# A minibinder against ferrous iron transport protein A

The starting design is a 78-residue minibinder that meets its target, ferrous iron transport protein A from Eubacteriales, mainly through one helix and one strand. All structures and changes in binding here come from computation, not measurement.

Target sequence: MPCGYVFCPVIYINEKEKDFMCLETFDLSHLPIGCRGTIVAINASGMEKNRFIDLGLAPSQSIKSLFRSPAKNPTAYEVMGAVFALRSEDAEKIIVRSESQS

Starting design: QRFDIDFPDGLSDDDKEFVIKMVKYKLKRMPPDSKADIYFAKDMGFVAVYPASKGFSLSKLKNDEEVDKGNFRIYYLQ

In silico complex, binder last:
């Protein structure tokens, strides 16, 4: 499924490089399959937050939603060349902004 | 292609099939004869698959059992 920049209202920063910034944030469980987002926050604390960060789920990282199980839980994501299965209750703790296609 | 993955206890057949789909996705996007590291996170109930030779480093992961299964190395995280 293609992911276009029409999913989120954007402002462009550099039209020649097609560099856009999405203004809205939402939790990772709402990132559509095939779309990329940039992690902006982790709504967890203590050991749970440290485990997310240790696995590469940290602010500024690009994450892609790949496919969902037939039961709609878990969903597979790709970060830094690794593939993760996260359940919705964990994905809801990760806040993202949609990325522009480049 | 068939996989002989040594799954941790407690995974449903659907979960196992989902992990197999993750592994197939990753290997398909890697060079032929590539190896992958598979991490089962016990206390978080999820799985991570990394390319063994080009990997993201999980240098801060807890020590746990390693199992070599040909094209896979399997790690069980606390």
């Amino acid at each position: 499924m293609p992911c276009g920049y029409v999913f989120c209202p954007v402002i462009y920063i550099n039209e020649k490089e097609k560099d856009f910034m999405c203004l809205e944030t939402f939790d990772l469980s709402h990132l559509p399959i095939g779309c990329r987002g940039t992690i902006v926050a982790i709504n967890a604390s203590g050991m749970e937050k440290n485990r997310f960060i240790d696995l590469g789920l940290a602010p500024s990282q690009s994450i892609k939603s790949l496919f969902r199980s037939p039961a709609k839980n878990p969903t597979a994501y790709e970060v830094m060349g690794a593939v993760f299965a996260l359940r919705s209750e964990d994905a809801e703790k990760i806040i993202v902004r949609s990325e522009s296609q480049s | 292609q068939r996989f002989d993955i040594d799954f941790p206890d407690g995974l449903s057949d659907d979960d196992k099939e989902f992990v197999i789909k993750m592994v197939k996705y990753k290997l398909k996007r890697m060079p032929p004869d590539s190896k992958a590291d598979i991490y089962f996170a016990k206390d978080m109930g999820f799985v991570a698959v990394y390319p063994a030779s080009k990997g993201f480093s999980l240098s801060k992961l807890k020590n746990d059992e390693e199992v070599d299964k040909g094209n896979f190395r399997i790690y069980y995280l606390q």

Residues are the binder's unless marked as the target's. On the first helix, F18, K21, M22 and Y25 cover a patch around target F67 and V83, while D15 and K26 form salt bridges with target R87 and E78. The second strand pairs with a target strand through backbone hydrogen bonds, V47 to target A85 and V49 to target V83. The loop just before it lies against the target helix bearing R51 and L55.

## D43K+V49I

Loop residue D43 forms a salt bridge with target R51, and V49 pairs with the backbone of target V83. Once D43K+V49I is adopted, the binder is predicted to hold the target about as before.

Isoleucine, branched and nonpolar like valine, keeps the strand hydrogen bond. K43 puts a like charge near target R51, which suggests the salt bridge matters little, unless the substitutions offset each other. The starting design remains the running best.

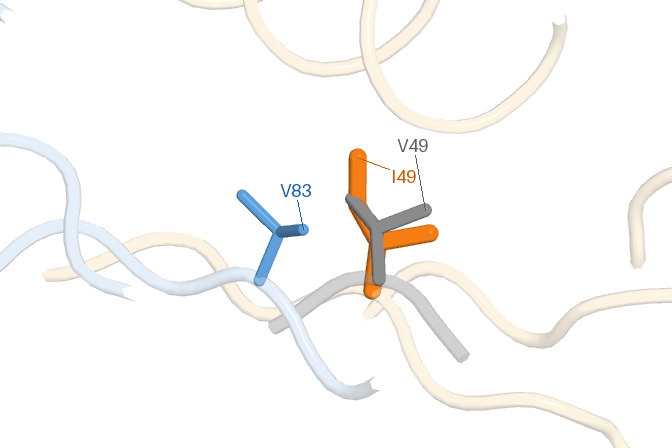
V49I beside target V83, with the old side chain in gray, the new one in orange and target residues in blue. The close-ups each come from a single predicted structure, whose polar contacts are dashed; the text follows the consensus of the predictions, so the two can differ.

## K26M+A41F

K26 bridges to target E78, hydrogen-bonds to the backbone of target G81 and rests on target V83. A41, in the first strand, has no steady contact. When K26M+A41F is introduced, the modelled complex is tighter.

M26 keeps only the contact with target V83, and Y25 picks up a hydrogen bond to target E78. F41 reaches target L55. Added nonpolar contact may outweigh the lost salt bridge, though neither substitution can be credited alone. Both are carried forward.

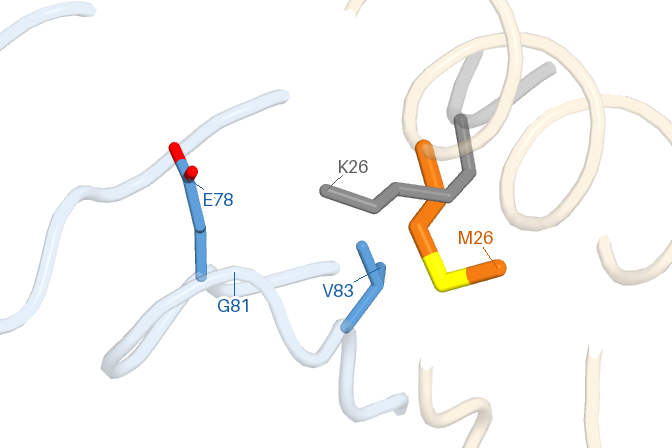
K26M with target E78, G81 and V83.

## G45P

G45, in the loop before the second strand, only grazes target R87. Relative to the running best, G45P is predicted to benefit binding.

Proline sits against target L55, and its neighbors rearrange. D43 trades its salt bridge for a backbone hydrogen bond to target R87, while M44 gains one to target R51 and touches target D90. Proline restricts the backbone, so it probably holds the loop in a shape that fits here. G45P joins the running best.

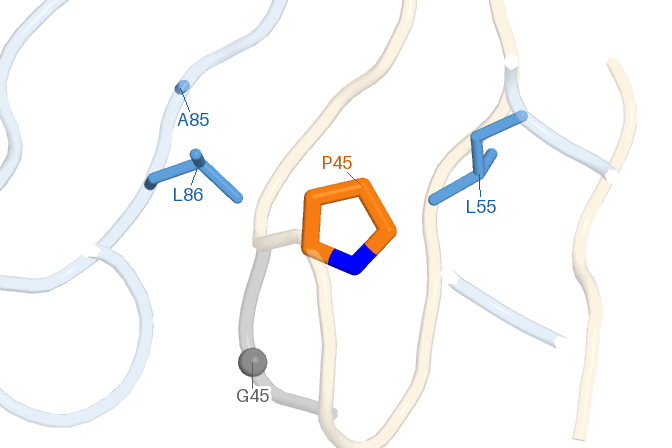
G45P with target L55, A85 and L86, the old binder overlaid on the new pose.

## F18G

F18, on the first helix, nestles among target F67, R68, S69, P74, T75, A76 and A85. If F18G is engineered into this binder, the target is expected to find it a far looser partner.

No reliable bound arrangement emerges, so there are no new contacts to describe. Glycine removes the whole ring and also tends to destabilize helices, which likely costs the binder an anchor. F18 stays.

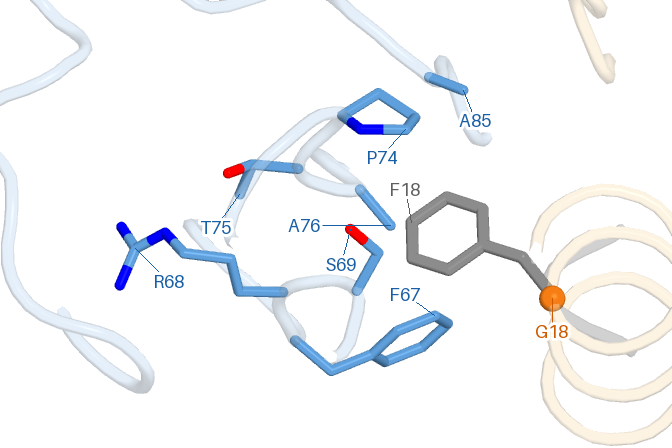
F18G with target F67, R68, S69, P74, T75, A76 and A85, the variant overlaid on the earlier design's pose.

## F41D+F46I+A48T

F41 touches target L55. In the second strand, F46 lies on target P74, A85 and R87 and pairs with the backbone of target A85, while A48 touches target F84. The computed call for F41D+F46I+A48T is that binding is sharply down.

The binder shifts. D41 forms a salt bridge with target R51, I46 moves to target L55 and F84, and T48 meets target A82. The backbone hydrogen bonds of D43 and M44 disappear. One new charge pair apparently cannot repay the disturbed fit, and none of the substitutions is kept.

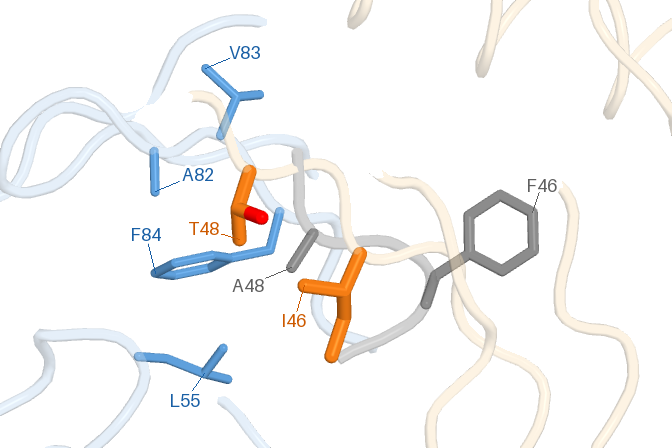
F46I and A48T with target L55, A82, V83 and F84, the old binder overlaid on the new pose.

## V49T

V49 makes the strand-pairing hydrogen bond to target V83. Once V49T is adopted, the binder is predicted to bind much more loosely.

T49 loses that bond and merely brushes target A82, and M44 loses its bond to target R51. Threonine has nearly the shape of valine, so polarity is the likely problem: a hydroxyl in place of a methyl may unsettle the packing that positions the strand. The running best keeps V49.

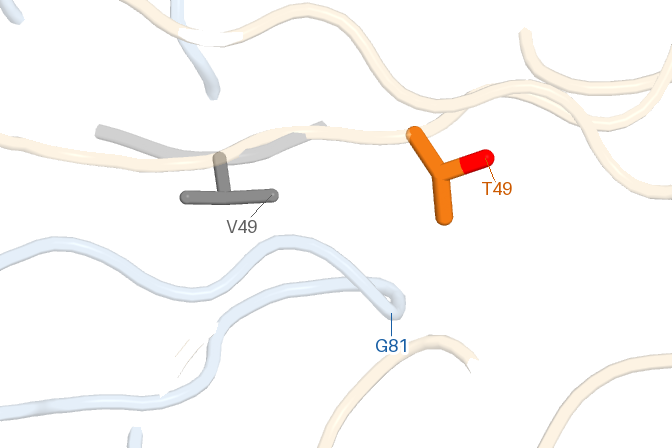
V49T with target G81, the old binder overlaid on the new pose.

## K21R+F46M+K54Y

K21 leans on target F67, F46 covers target P74, A85 and R87, and loop residue K54 has no steady contact. When K21R+F46M+K54Y is introduced, the computed complex is tighter.

R21 and M46 keep their predecessors' contacts, including the backbone bond from position 46 to target A85. Y54 adds a hydrogen bond to the backbone of target M80. That bond is a plausible source of the gain, but no design isolates it. All three substitutions are carried forward.

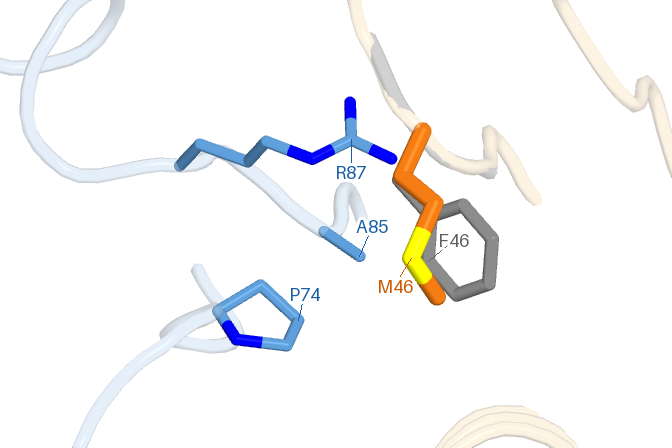
F46M with target P74, A85 and R87.

## R21I+P45W

R21 rests on target F67, and P45 on target L55. R21I+P45W is likely to be detrimental to binding, relative to the running best.

I21 still touches target F67. W45 lies instead on target P74, A85 and R87, the surface M46 had covered, and M46 turns to target L55. D43 and M44 lose their backbone bonds. The large ring seems to reorganize the loop at a cost, although R21I may contribute. Neither is kept.

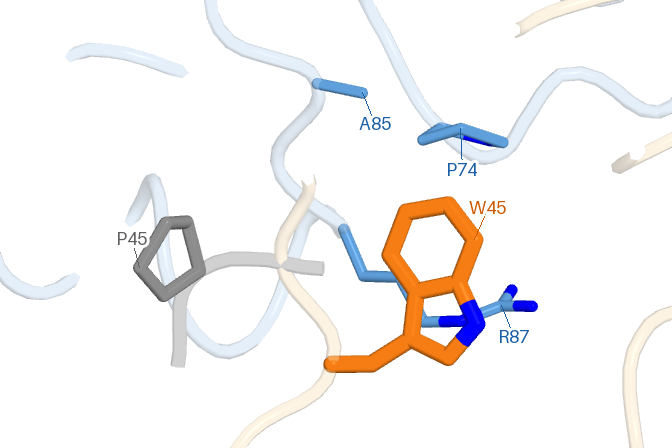
P45W with target P74, A85 and R87, the old binder overlaid on the new pose.

## R21I+V47L+F56L

R21 contacts target F67, V47 pairs with the backbone of target A85, and loop residue F56 now has no steady contact. With R21I+V47L+F56L engineered in, the binder is expected to be a much looser partner.

I21 stays on target F67, but L47 loses the strand bond, and Y25 lets go of target E78. L47 and L56 only skim target V83 and L55, respectively. Weakened strand pairing is a plausible cause, though it cannot be assigned to one substitution. The running best stands.

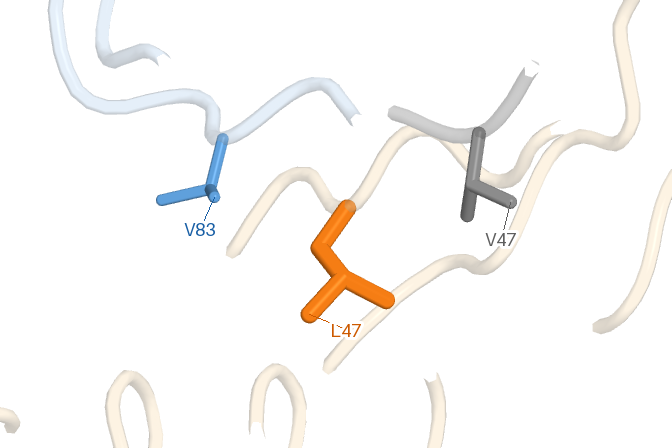
V47L with target V83, the old binder overlaid on the new pose.

## V47I+G55K

V47 hydrogen-bonds to target A85, while loop residue G55 makes no lasting contact. For V47I+G55K, the prediction is that binding is down.

I47 keeps the bond and also packs against target A85, K55 finds no partner, and Y25 slips off target V83. These small changes do not clearly explain the loss. The pair is dropped.

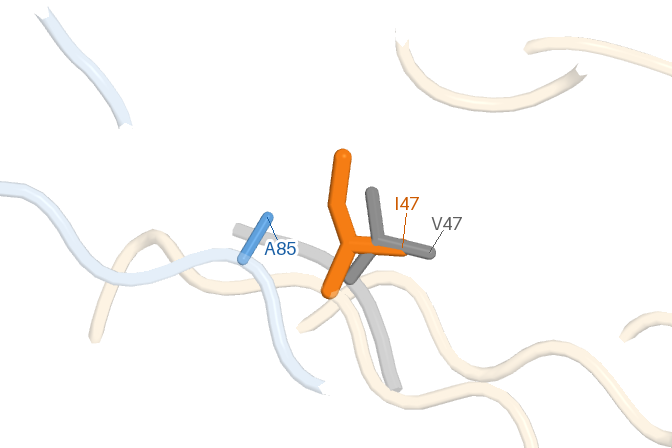
V47I with target A85.

## V47I+E66D

V47 again starts paired with target A85, and E66, in the third strand, has no steady contact. Once V47I+E66D is adopted, the modelled binder holds the target more loosely.

I47 keeps the strand bond and D66 stays off the target, but D43 and M44 lose their backbone bonds. Both designs containing V47I fall behind, which casts suspicion on isoleucine here without proving it responsible. Neither substitution is retained.

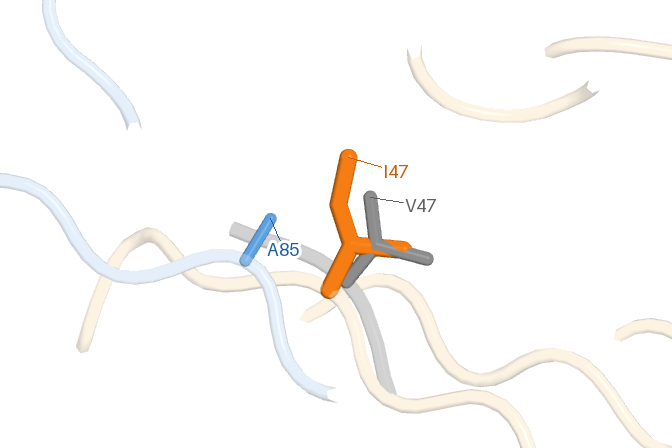
V47I next to target A85.

## P45G+G55P+D64R

P45 sits on target L55, whereas G55 and third-strand D64 have no steady contacts. When P45G+G55P+D64R is introduced, the predicted complex is weaker.

G45 scarcely reaches target R87, and P55 and R64 gain no contacts. The backbone bonds of D43 and M44, which arrived with the proline, leave with it. A more flexible loop is the likely reason, though the other substitutions may add to it. The running best is unchanged.

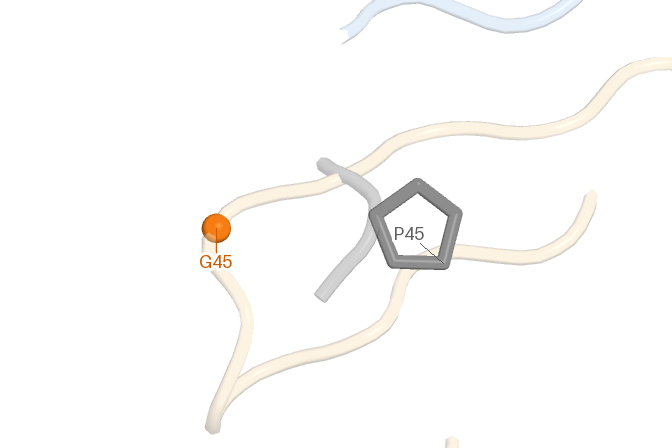
P45G, with the old binder overlaid on the new pose and no target residue near enough to draw.

## M44I+V49F

M44 makes a backbone hydrogen bond to target R51 and packs against target R51, F52 and D90. V49 pairs with target V83. Against the running best, M44I+V49F is predicted to be strongly detrimental.

F49 keeps the strand bond, but I44 barely reaches target R51 and D90. P45 leaves target L55, and D43 loses its bond to target R87. Shorter, branched isoleucine may fit this site poorly, and the bulk of F49 could also interfere. Both are discarded.

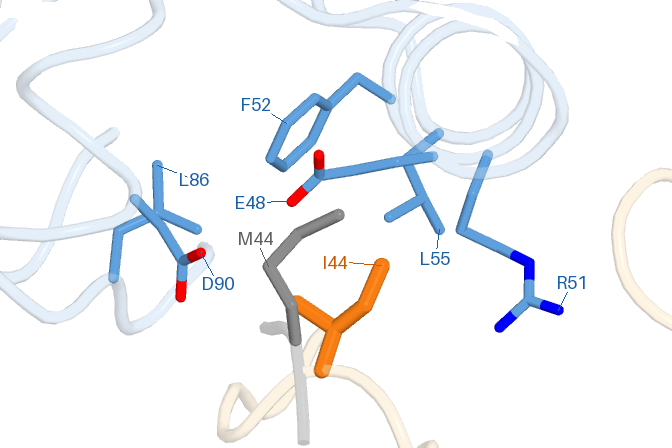
M44I with target E48, R51, F52, L55, L86 and D90.

## V23A+P45G

V23, in the first helix, has no steady target contact, and P45 touches target L55. If V23A+P45G is engineered in, the target is expected to find the binder a looser partner.

A23 stays off the target, and G45 just grazes target R87. D43 and M44 lose the same bonds as in the previous P45G design, strengthening the inference that proline organizes this loop. V23 and P45 stay.

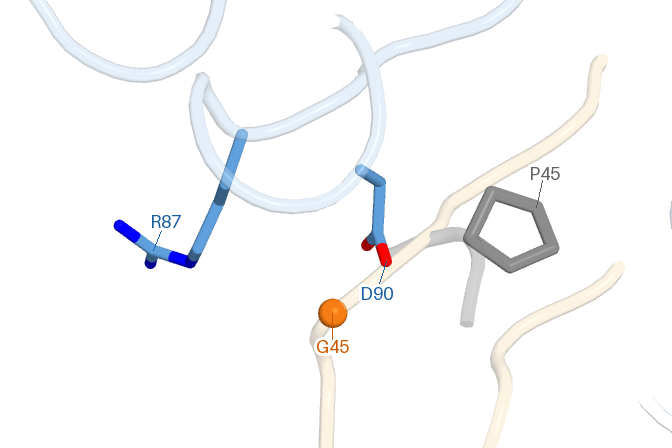
P45G with target R87 and D90, the old binder overlaid on the new pose.

## E17R

E17 sits in the first helix without a steady target contact. The computed call for E17R is that binding is essentially flat.

R17 finds no partner either, which probably explains why reversing the charge matters so little. The running best keeps E17.

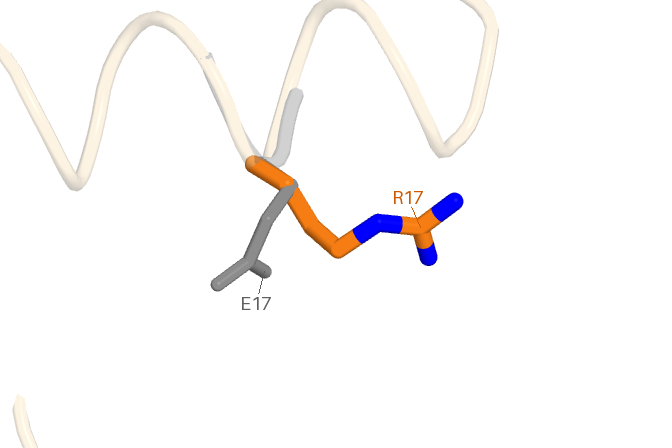
E17R, with no target residue near enough to draw.

## F41M+V47F

F41 packs on target L55, and V47 pairs with target A85. Once F41M+V47F is adopted, the binder is predicted to bind much as before.

F47 preserves the strand bond and packs against target A85. M41 only brushes target R51 and L55, while M44 gains contact with target L55 and L86. Gains and losses may cancel, and size alone seems not to explain the earlier results at position 47. The pair is not carried forward.

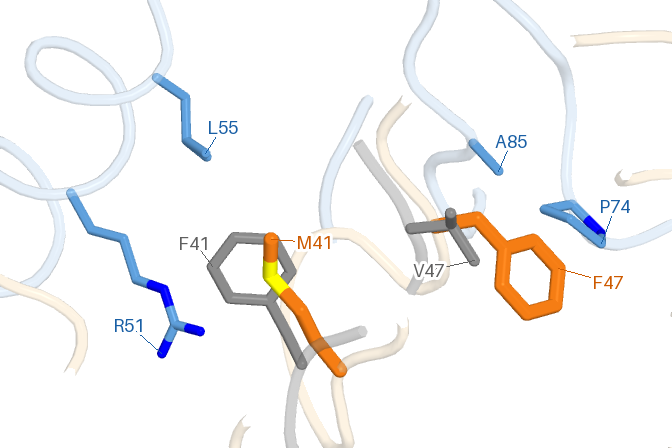
V47F and F41M with target R51, L55, P74 and A85.

## Y50L

Y50, in the second strand, hydrogen-bonds to the backbone of target L55 and lies against target A82 and F84. When Y50L is introduced, the modelled complex is weaker.

L50 retains only the contact with target A82. Leucine has neither tyrosine's hydroxyl nor its flat ring, so it likely gives up useful hydrogen bonding and packing together. Y50 stays.

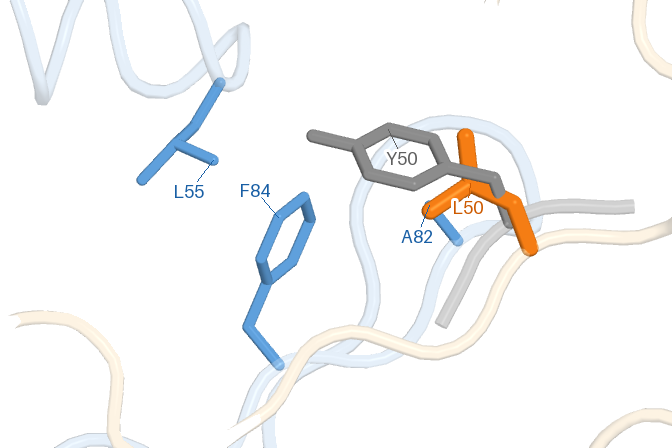
Y50L with target L55, A82 and F84.

## F41S+A48S+F56D

F41 touches target L55, A48 touches target F84, and F56 has no steady contact. F41S+A48S+F56D is likely to be detrimental relative to the running best.

S41 loses target L55, S48 stays on target F84, and D56 makes no contact. The C-terminal Q78 also loses a backbone bond to target R51. Polar side chains probably suit this nonpolar patch less well, though their separate effects are unknown. None is kept.

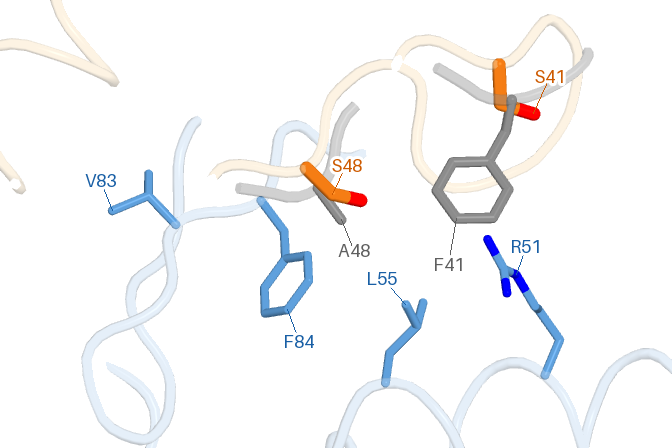
A48S and F41S with target R51, L55, V83 and F84.

## The final design

The best design overall carries K21R+K26M+A41F+G45P+F46M+K54Y. It is predicted to bind far better than the start, with a confidently modelled interface.

Final sequence: QRFDIDFPDGLSDDDKEFVIRMVKYMLKRMPPDSKADIYFFKDMPMVAVYPASYGFSLSKLKNDEEVDKGNFRIYYLQ

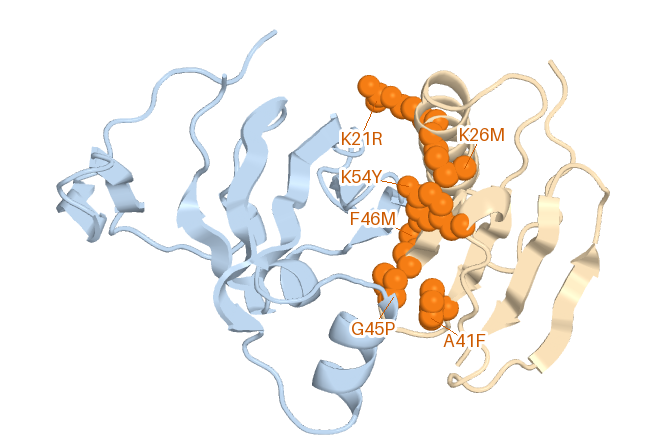
The final complex, with the target in pale blue, the binder in pale orange and side chains that differ from the start as orange spheres.

## What this target wants from a binder

The predictions favor a helix that covers the surface around target F67 and V83, anchored by the aromatic ring of F18 and supported by R21, M22, Y25 and M26. Beside it, they favor a strand that keeps its backbone bonds to target A85 and V83. Valine serves at 47 and 49, with methionine at 46 and small, nonpolar alanine at 48. Tyrosine at 50 offers both packing and a hydrogen bond, and tyrosine at 54 reaches the backbone of target M80.

Near target R51 and L55, the preferred arrangement is proline at 45, methionine at 44 and a large nonpolar residue at 41. The salt bridges from positions 26 and 43 appear dispensable.

The predictions argue against removing the F18 ring, putting threonine at 49, or replacing P45 or Y50. Less certainly, because these come only in combinations, they disfavor polar residues at 41 and 48, isoleucine at 21 or 44, and isoleucine or leucine at 47.